# Substitutions in a minibinder against ZraP

The target is the signaling pathway modulator ZraP from Gammaproteobacteria.

Target sequence: MNGWKQMKLALLLLVLAAAPAAAQGPGGDKDVFRGKLFAPNVILQHQDQLNLTRQQFTDIRAAVVEVQANVAEHEWDLREAYQRVLSDLDQKPVDADKVLQNVQAALEAENEVKKLQVAMLIKLRNLLTDEQMAYLRSVRDEN

Starting binder sequence: QFRFFNFSLLFRLFLDYVLVQFELNDDDDGPHPKELKEDTIKEFEEVLKNEDLDDDEKEQVEEFIKALKSQ

Modelled complex:
């Protein structure tokens, strides 16, 4: 549903995981995981070179479907918490404890989504062979 | 800005984009339904219209739409 031109930026991973140590150059140094985790669209782009098996293809898709379902639940919680923050900010006087409690709930829901993203990437790495991972790193490292 | 859900929203759209890519690349029984791609484009266009996005977030969604339309 949210479309990213993932091939160009790996944008969600960079937004989630931008690291100060990656400030050197374009591409490679903005990868917070330093070539240790690869997004599903990147894996799919190279499926021929990876000799991706049908089982790997199916298992990667299943992992994406699973995380999609879990993200939707947390997105609902996040929207609800945000609406409560807005509602509490309309009160006079503003009750800081109530507002901050709902801010905390929103932050917790967003953290759960970020953890789901990383967990998905780890699951995908565990579905790939060391040789496949080395190929993806070699592609990442080329200028 | 304090739009706490925008990361989660964009990640959800990314996952939907990825699932279209899997359907387009599934060798089983030929090409994937054009309807899924078109429905996904429509959803992303509704997000641009209805959600409170900053310029960088809008650009991200627009890039996904562009990529989908080029396929």
């Amino acid at each position: 549903m949210n479309g990213w031109k993932q091939m160009k930026l790996a944008l969600l991973l960079l937004v989630l995981a931008a690291a100060p140590a990656a400030a050197q150059g374009p591409g490679g140094d903005k990868d917070v995981f330093r070539g240790k985790l690869f997004a599903p669209n990147v894996i799919l782009q190279h499926q021929d070179q990876l000799n991706l098996t049908r089982q790997q293809f199916t298992d990667i898709r299943a992992a994406v479907v699973e995380v999609q379902a879990n993200v939707a639940e947390h997105e609902w919680d996040l929207r609800e918490a945000y609406q409560r923050v807005l509602s509490d900010l309309d009160q006079k006087p503003v009750d800081a404890d109530k507002v901050l409690q709902n801010v905390q709930a929103a932050l917790e829901a967003e953290n759960e989504v970020k953890k789901l993203q990383v967990a998905m990437l780890i699951k995908l790495r565990n579905l790939l062979t060391d040789e496949q991972m080395a190929y993806l790193r070699s592609v990442r490292d080329e200028n | 800005q304090f739009r706490f859900f925008n990361f989660s929203l964009l990640f959800r759209l990314f996952l939907d984009y990825v699932l279209v890519q899997f359907e387009l690349n599934d060798d089983d029984d030929g090409p994937h339904p054009k309807e899924l791609k078109e429905d996904t484009i429509k959803e992303f266009e509704e997000v641009l219209k209805n959600e409170d996005l900053d310029d960088d977030e809008k650009e991200q969604v627009e890039e996904f739409i562009k990529a989908l339309k080029s396929q």

All structures and binding changes described here are computational predictions, not experimental observations.

Step 1. Predicted binding to the target, given F5L and D26Y in the binder, drops sharply. The smaller L5 keeps target Y82 but loses L78, while uncharged Y26 gives up salt bridges to target R54 and R61 and contact with F57. The binder also shifts, and either loop substitution could be responsible.

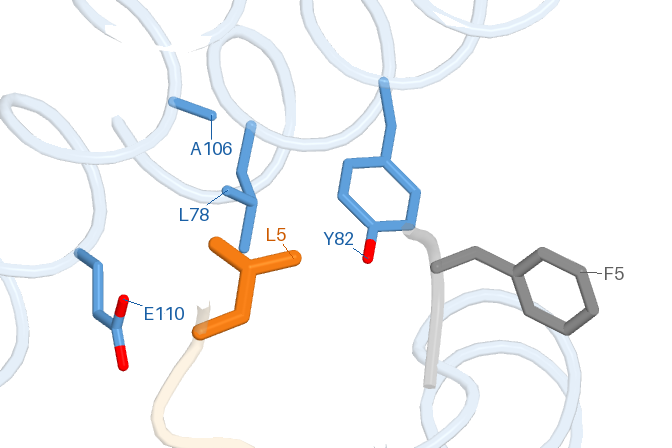
F5L near target L78, Y82, A106 and E110, with the old binder overlaid on the new pose, the old side chain gray, the new one orange and target residues blue. Each close-up shows one of several predicted models, with close polar atoms joined by dashes; the text counts only contacts that most of the models share.

Step 2. The F2M, L10N, V61L variant is predicted to perform far worse than the incumbent, still the starting design. It cannot be placed reliably on the target. The old contacts do not explain this, amounting only to binder L10 grazing target L12.

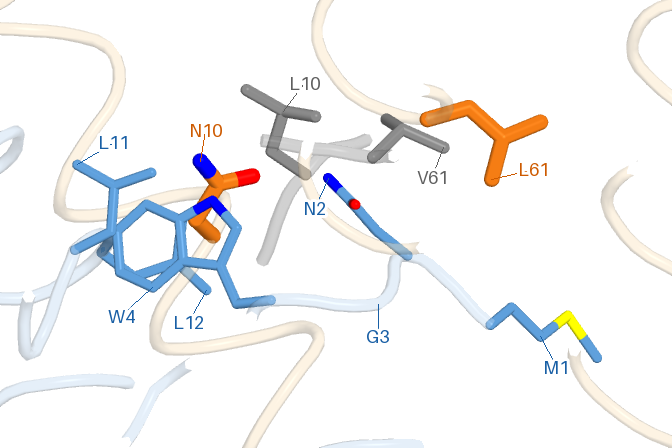
L10N and V61L, overlaid on the earlier pose, near target W4, L11 and L12.

Step 3. L10M and F14Y in the binder are expected to raise affinity. Both lie in the first helix. Y14 keeps the contact with target N41, adds a hydrogen bond to it and reaches P40, while M10 makes no lasting contact. The added hydroxyl is the likelier cause, although it is not tested alone. Both substitutions carry forward.

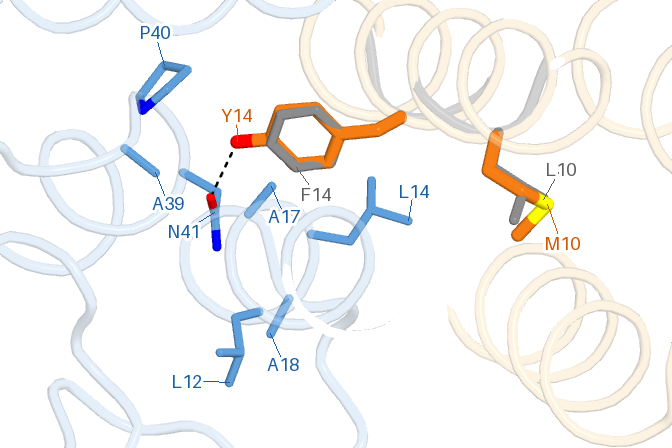
F14Y and L10M near target L12, P40 and N41.

Step 4. With F7H and D26E, modelled binding falls. In the first helix, H7 gains a hydrogen bond to target Q117, but both it and binder F11 lose target V113. The longer E26 retains the salt bridge to target R61 and loses R54 and F57, so keeping the charge does not preserve the contacts. Either loss may matter.

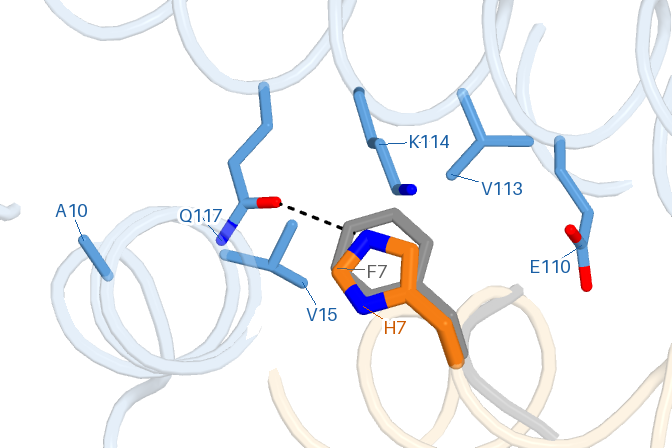
F7H near target V113, K114 and Q117.

Step 5. The F22E, F64L variant is predicted to perform far worse than the incumbent. No dependable binding arrangement emerges. Binder F22 ordinarily lies against target L44, F57, I60 and R61, a largely nonpolar patch where burying a carboxylate is probably costly. F64, in the binder's third helix, contacts target A19, and its replacement may also contribute.

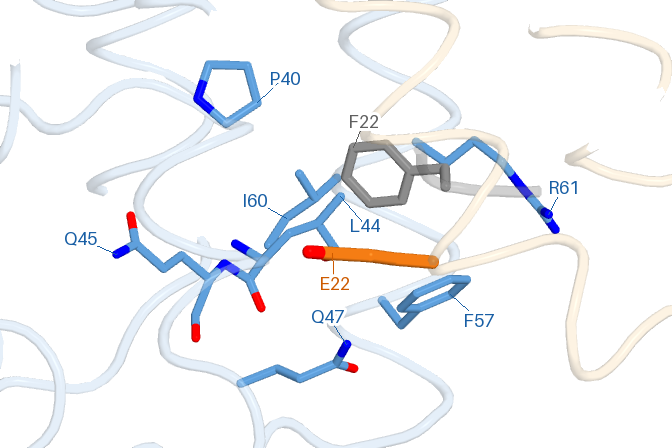
F22E, overlaid on the earlier pose, near target L44, F57, I60 and R61.

Step 6. F5G, S8V and E59A are expected to increase affinity. In the first helix, S8 contacts only target V113, whereas V8 also reaches E75, L78 and E110. G5 surrenders most of the phenylalanine's contact with target L78 and R79, and binder position 59 stays off the interface. Valine's branched, nonpolar side chain plausibly fills space that serine leaves open, though its effect is not isolated. All three substitutions enter the incumbent.

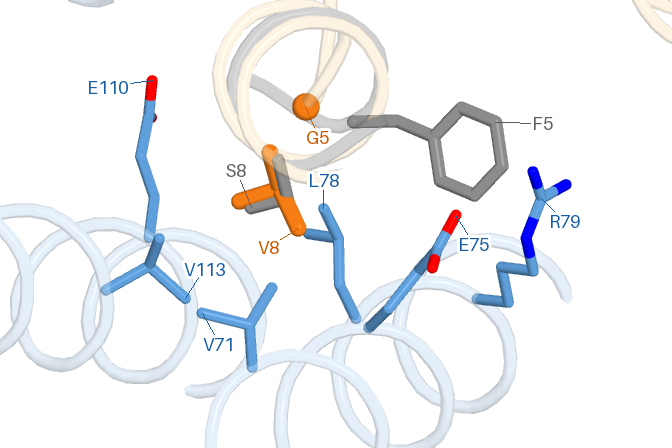
S8V and F5G near target E75, L78, E110 and V113.

Step 7. Computed binding, given F7H and E23S, stays about level. H7 keeps target K114 and exchanges V113 and Q117 for E110, while S23 loses a salt bridge to target R61. Two new interactions may compensate: the backbone of binder G5 hydrogen-bonds to target E110, and binder D29 pairs with target R61. The incumbent is retained.

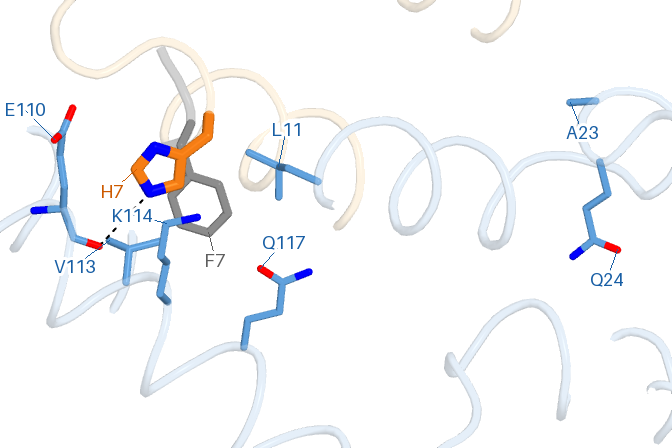
F7H near target E110, V113, K114 and Q117.

Step 8. The D16T, E23S, N25A variant is predicted to perform on par with the incumbent, which stays in place. These first-helix substitutions remove hydrogen bonds to target Q68 and Q47, a salt bridge to R61 and contact with L44. Those interactions appear dispensable, perhaps partly because binder D29 again takes up target R61.

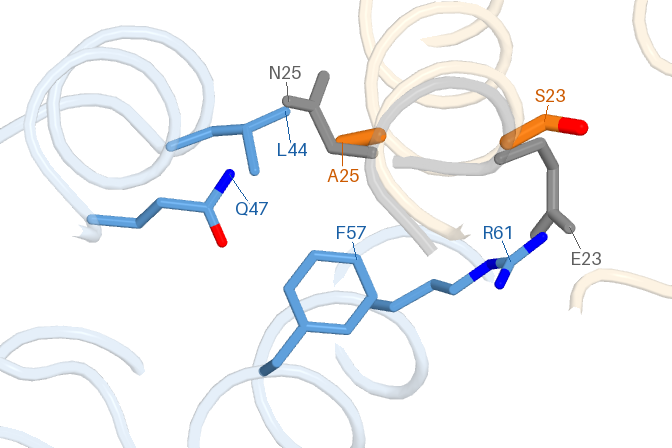
N25A and E23S near target L44, Q47, F57 and R61.

Step 9. F7Y and L15F are expected to lower affinity greatly. Y7 trades target Q117 for P20. F15, midway along the first helix, meets the same target residues as leucine (V67, Q68, V71 and M120), but the binder changes position. A rigid ring may fit this site poorly, although the tyrosine could also be at fault.

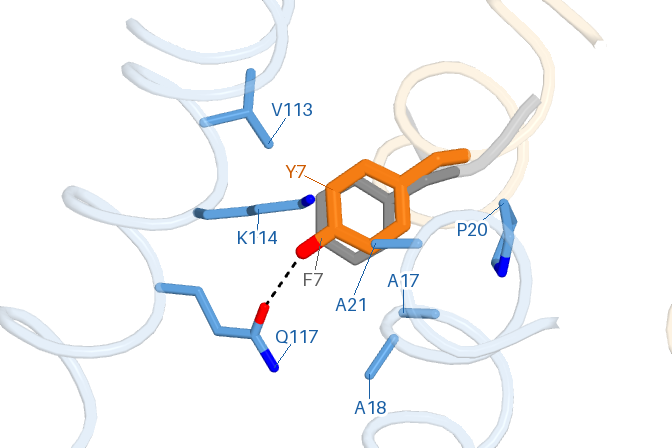
F7Y near target P20, V113, K114 and Q117.

Step 10. Given F11W, L15A and E63Y, predicted binding drops steeply. W11 keeps the phenylalanine's target partners V67, V71, V113, Q117 and M120, whereas A15 retains only target Q68. Y63 loses a marginal contact with target L9. Lost nonpolar packing at binder position 15 is a likely cause, and the bulk of tryptophan may add to it.

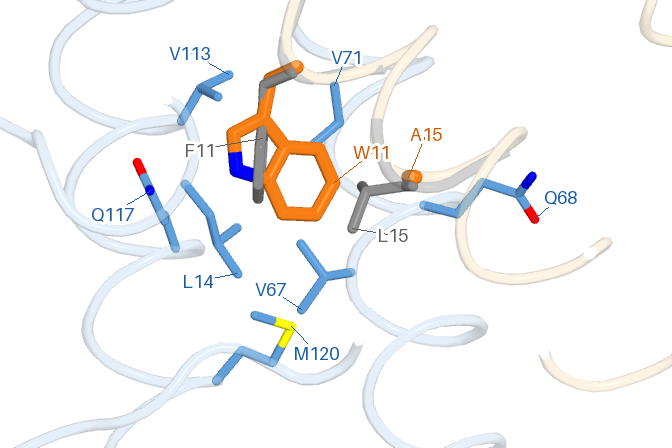
F11W and L15A near target V67, Q68, V71, V113 and M120.

Step 11. The N25W, D28K variant performs worse than the incumbent in the prediction. W25 loses target L44 and the hydrogen bond to Q47. In the following loop, K28 puts a positive charge in place of an aspartate paired with target R54, and that salt bridge disappears. The binder moves, and its V18 leaves target V64. Added bulk and reversed charge are both plausible causes.

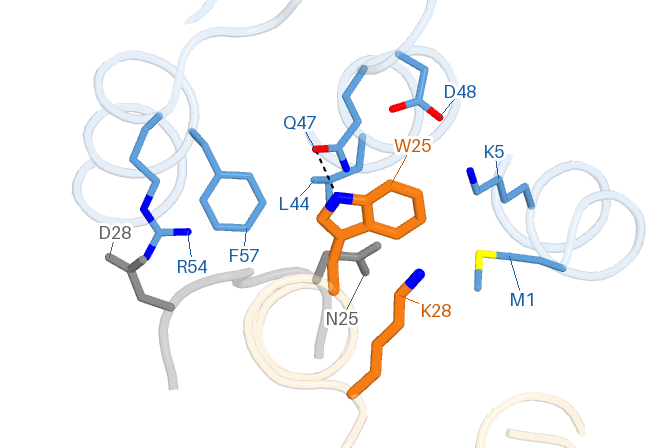
N25W and D28K near target L44, Q47, R54 and F57.

Step 12. Y14R and L15F are expected to weaken binding severely. The variant has no reliable placement, so its contacts are unknown. It removes the ring that sits against target P40 and N41, and it shares L15F with step 9, which adds to the suspicion against that substitution without proving it harmful.

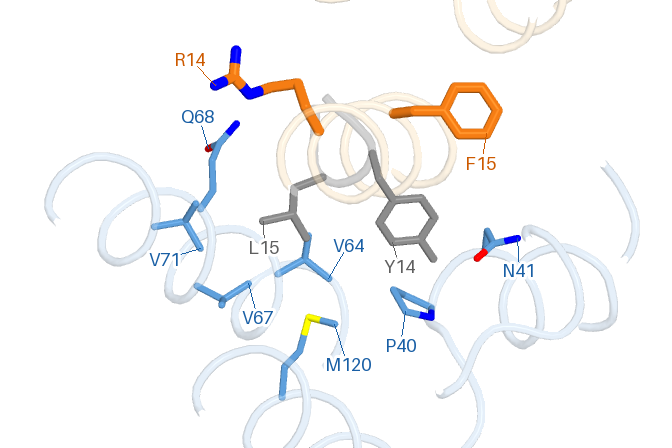
Y14R and L15F, overlaid on the earlier pose, near target P40, N41, V67 and M120.

Step 13. With D26A, D56E and E57I, modelled binding is essentially unchanged. A26 keeps target F57 but loses the salt bridges to R54 and R61, while binder D27 picks up target R54. The two third-helix substitutions make little or no contact. Neighboring acids may cover for a small residue at position 26, whereas the larger tyrosine and glutamate may be harder to accommodate. The incumbent stands.

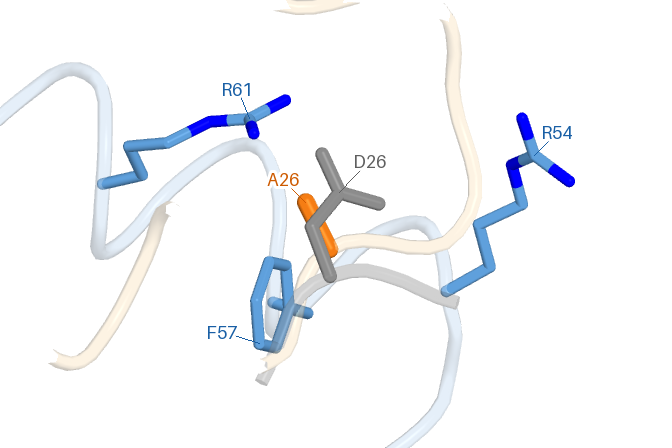
D26A near target R54, F57 and R61.

Step 14. The L19M, E51R, D54P variant is predicted to fare worse than the incumbent. M19 keeps target V64, V65 and Q68 and adds R61, though binder L15 loses target M120. In a binder loop, R51 replaces a salt bridge to target R79 with two positive charges close together. Repulsion is a reasonable explanation, but the methionine or the backbone constraint of P54 could contribute.

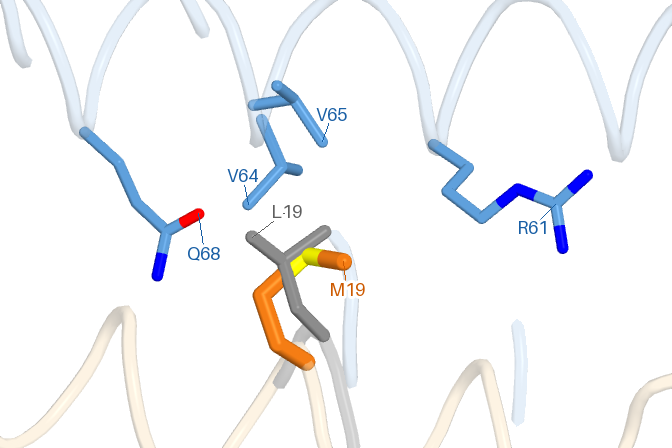
L19M near target R61, V64, V65 and Q68.

Step 15. F11H, R12F and V18K are expected to reduce affinity drastically. No trustworthy complex is obtained. The substitutions put a polar ring at the position facing target V67, V71 and V113, remove the arginine paired with target E75, and place a charge at the position facing target P40 and V64. Polar groups probably suit these nonpolar surfaces poorly, but the effects cannot be separated.

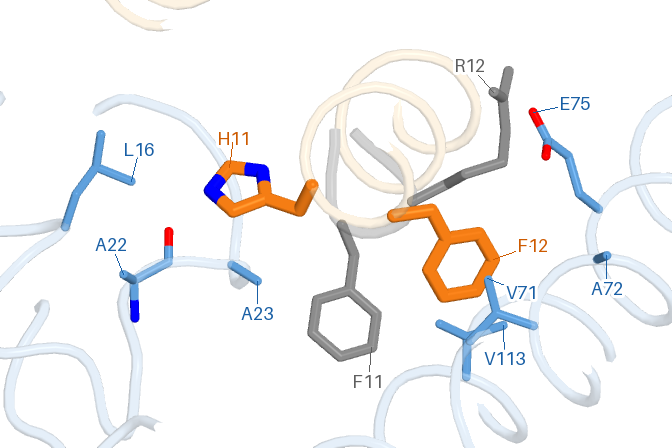
F11H and R12F, overlaid on the earlier pose, near target V71, E75 and V113.

Step 16. Computed binding, given F7S, R12F and N25M, declines. S7 loses the ring's contacts with target V113, K114 and Q117. F12 exchanges the salt bridge to target E75 for packing against Q68, V71 and A72, and M25 lacks the hydrogen bond to target Q47. The binder shifts, and the new packing apparently fails to offset the losses.

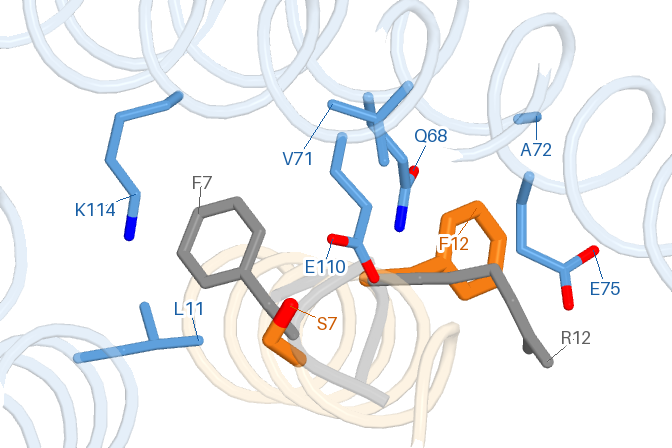
R12F and F7S near target Q68, V71, E75, E110 and K114.

Step 17. The L15V, F22L, D28Y variant is predicted to perform far worse than the incumbent. Its position on the target is unresolved. Two extensively packed binder side chains shrink and an acid paired with target R54 is removed, so underfilled nonpolar sites and weaker charge pairing may both contribute.

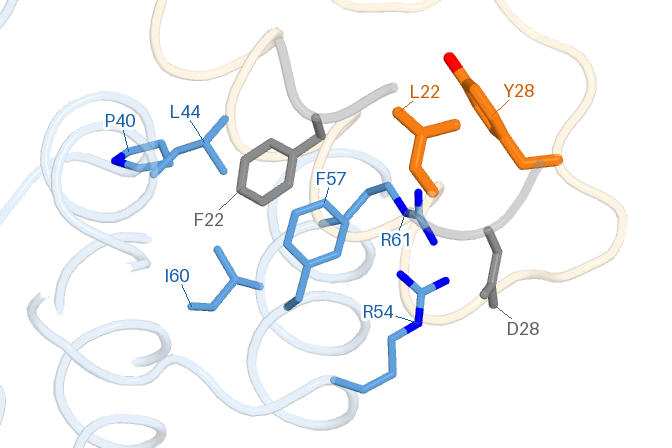
F22L and D28Y, overlaid on the earlier pose, near target L44, R54, F57 and I60.

The best design overall is that of step 6, carrying F5G, S8V, L10M, F14Y and E59A. It is predicted to bind better than the starting design, and its interface is modelled with confidence.

Final binder sequence: QFRFGNFVLMFRLYLDYVLVQFELNDDDDGPHPKELKEDTIKEFEEVLKNEDLDDDEKAQVEEFIKALKSQ

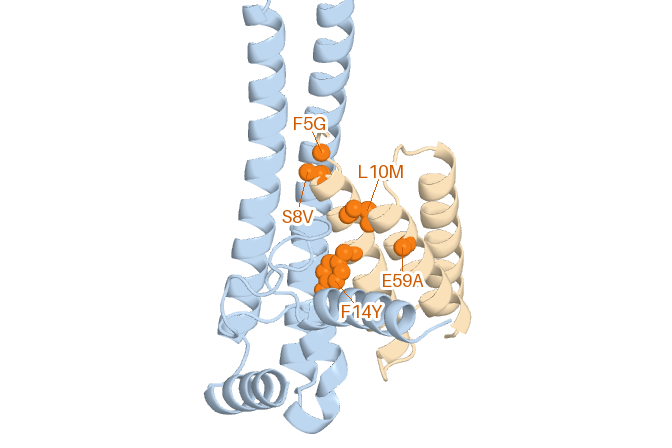
The final complex, with the target pale blue, the binder pale orange and side chains that differ from the start as orange spheres.

Against ZraP, the predictions favor a helix with a continuous nonpolar face. Binder F11 and L15 cover the target surface around V67, V71 and M120, binder V18 and L19 meet target V64, and binder F22 occupies the patch at target L44, F57 and I60. The improved designs add a small nonpolar residue at position 8 and a hydrogen-bonding aromatic at position 14. A ring appears useful at position 7, while the one at position 5 can be spared alongside V8.

Around this face, the predictions favor complementary charges: an acidic binder loop near target R54 and R61, binder R12 opposite target E75, and binder E51 opposite target R79. Polar contacts at binder positions 16, 23, 25 and 26 can be given up for smaller side chains with little predicted cost. The changes to avoid are resizing F11, L15 or F22, placing charges on the nonpolar face, adding bulk at positions 25 and 26, and reversing the charges that face target arginines. Because every step combines substitutions, each of these single-position preferences remains an inference.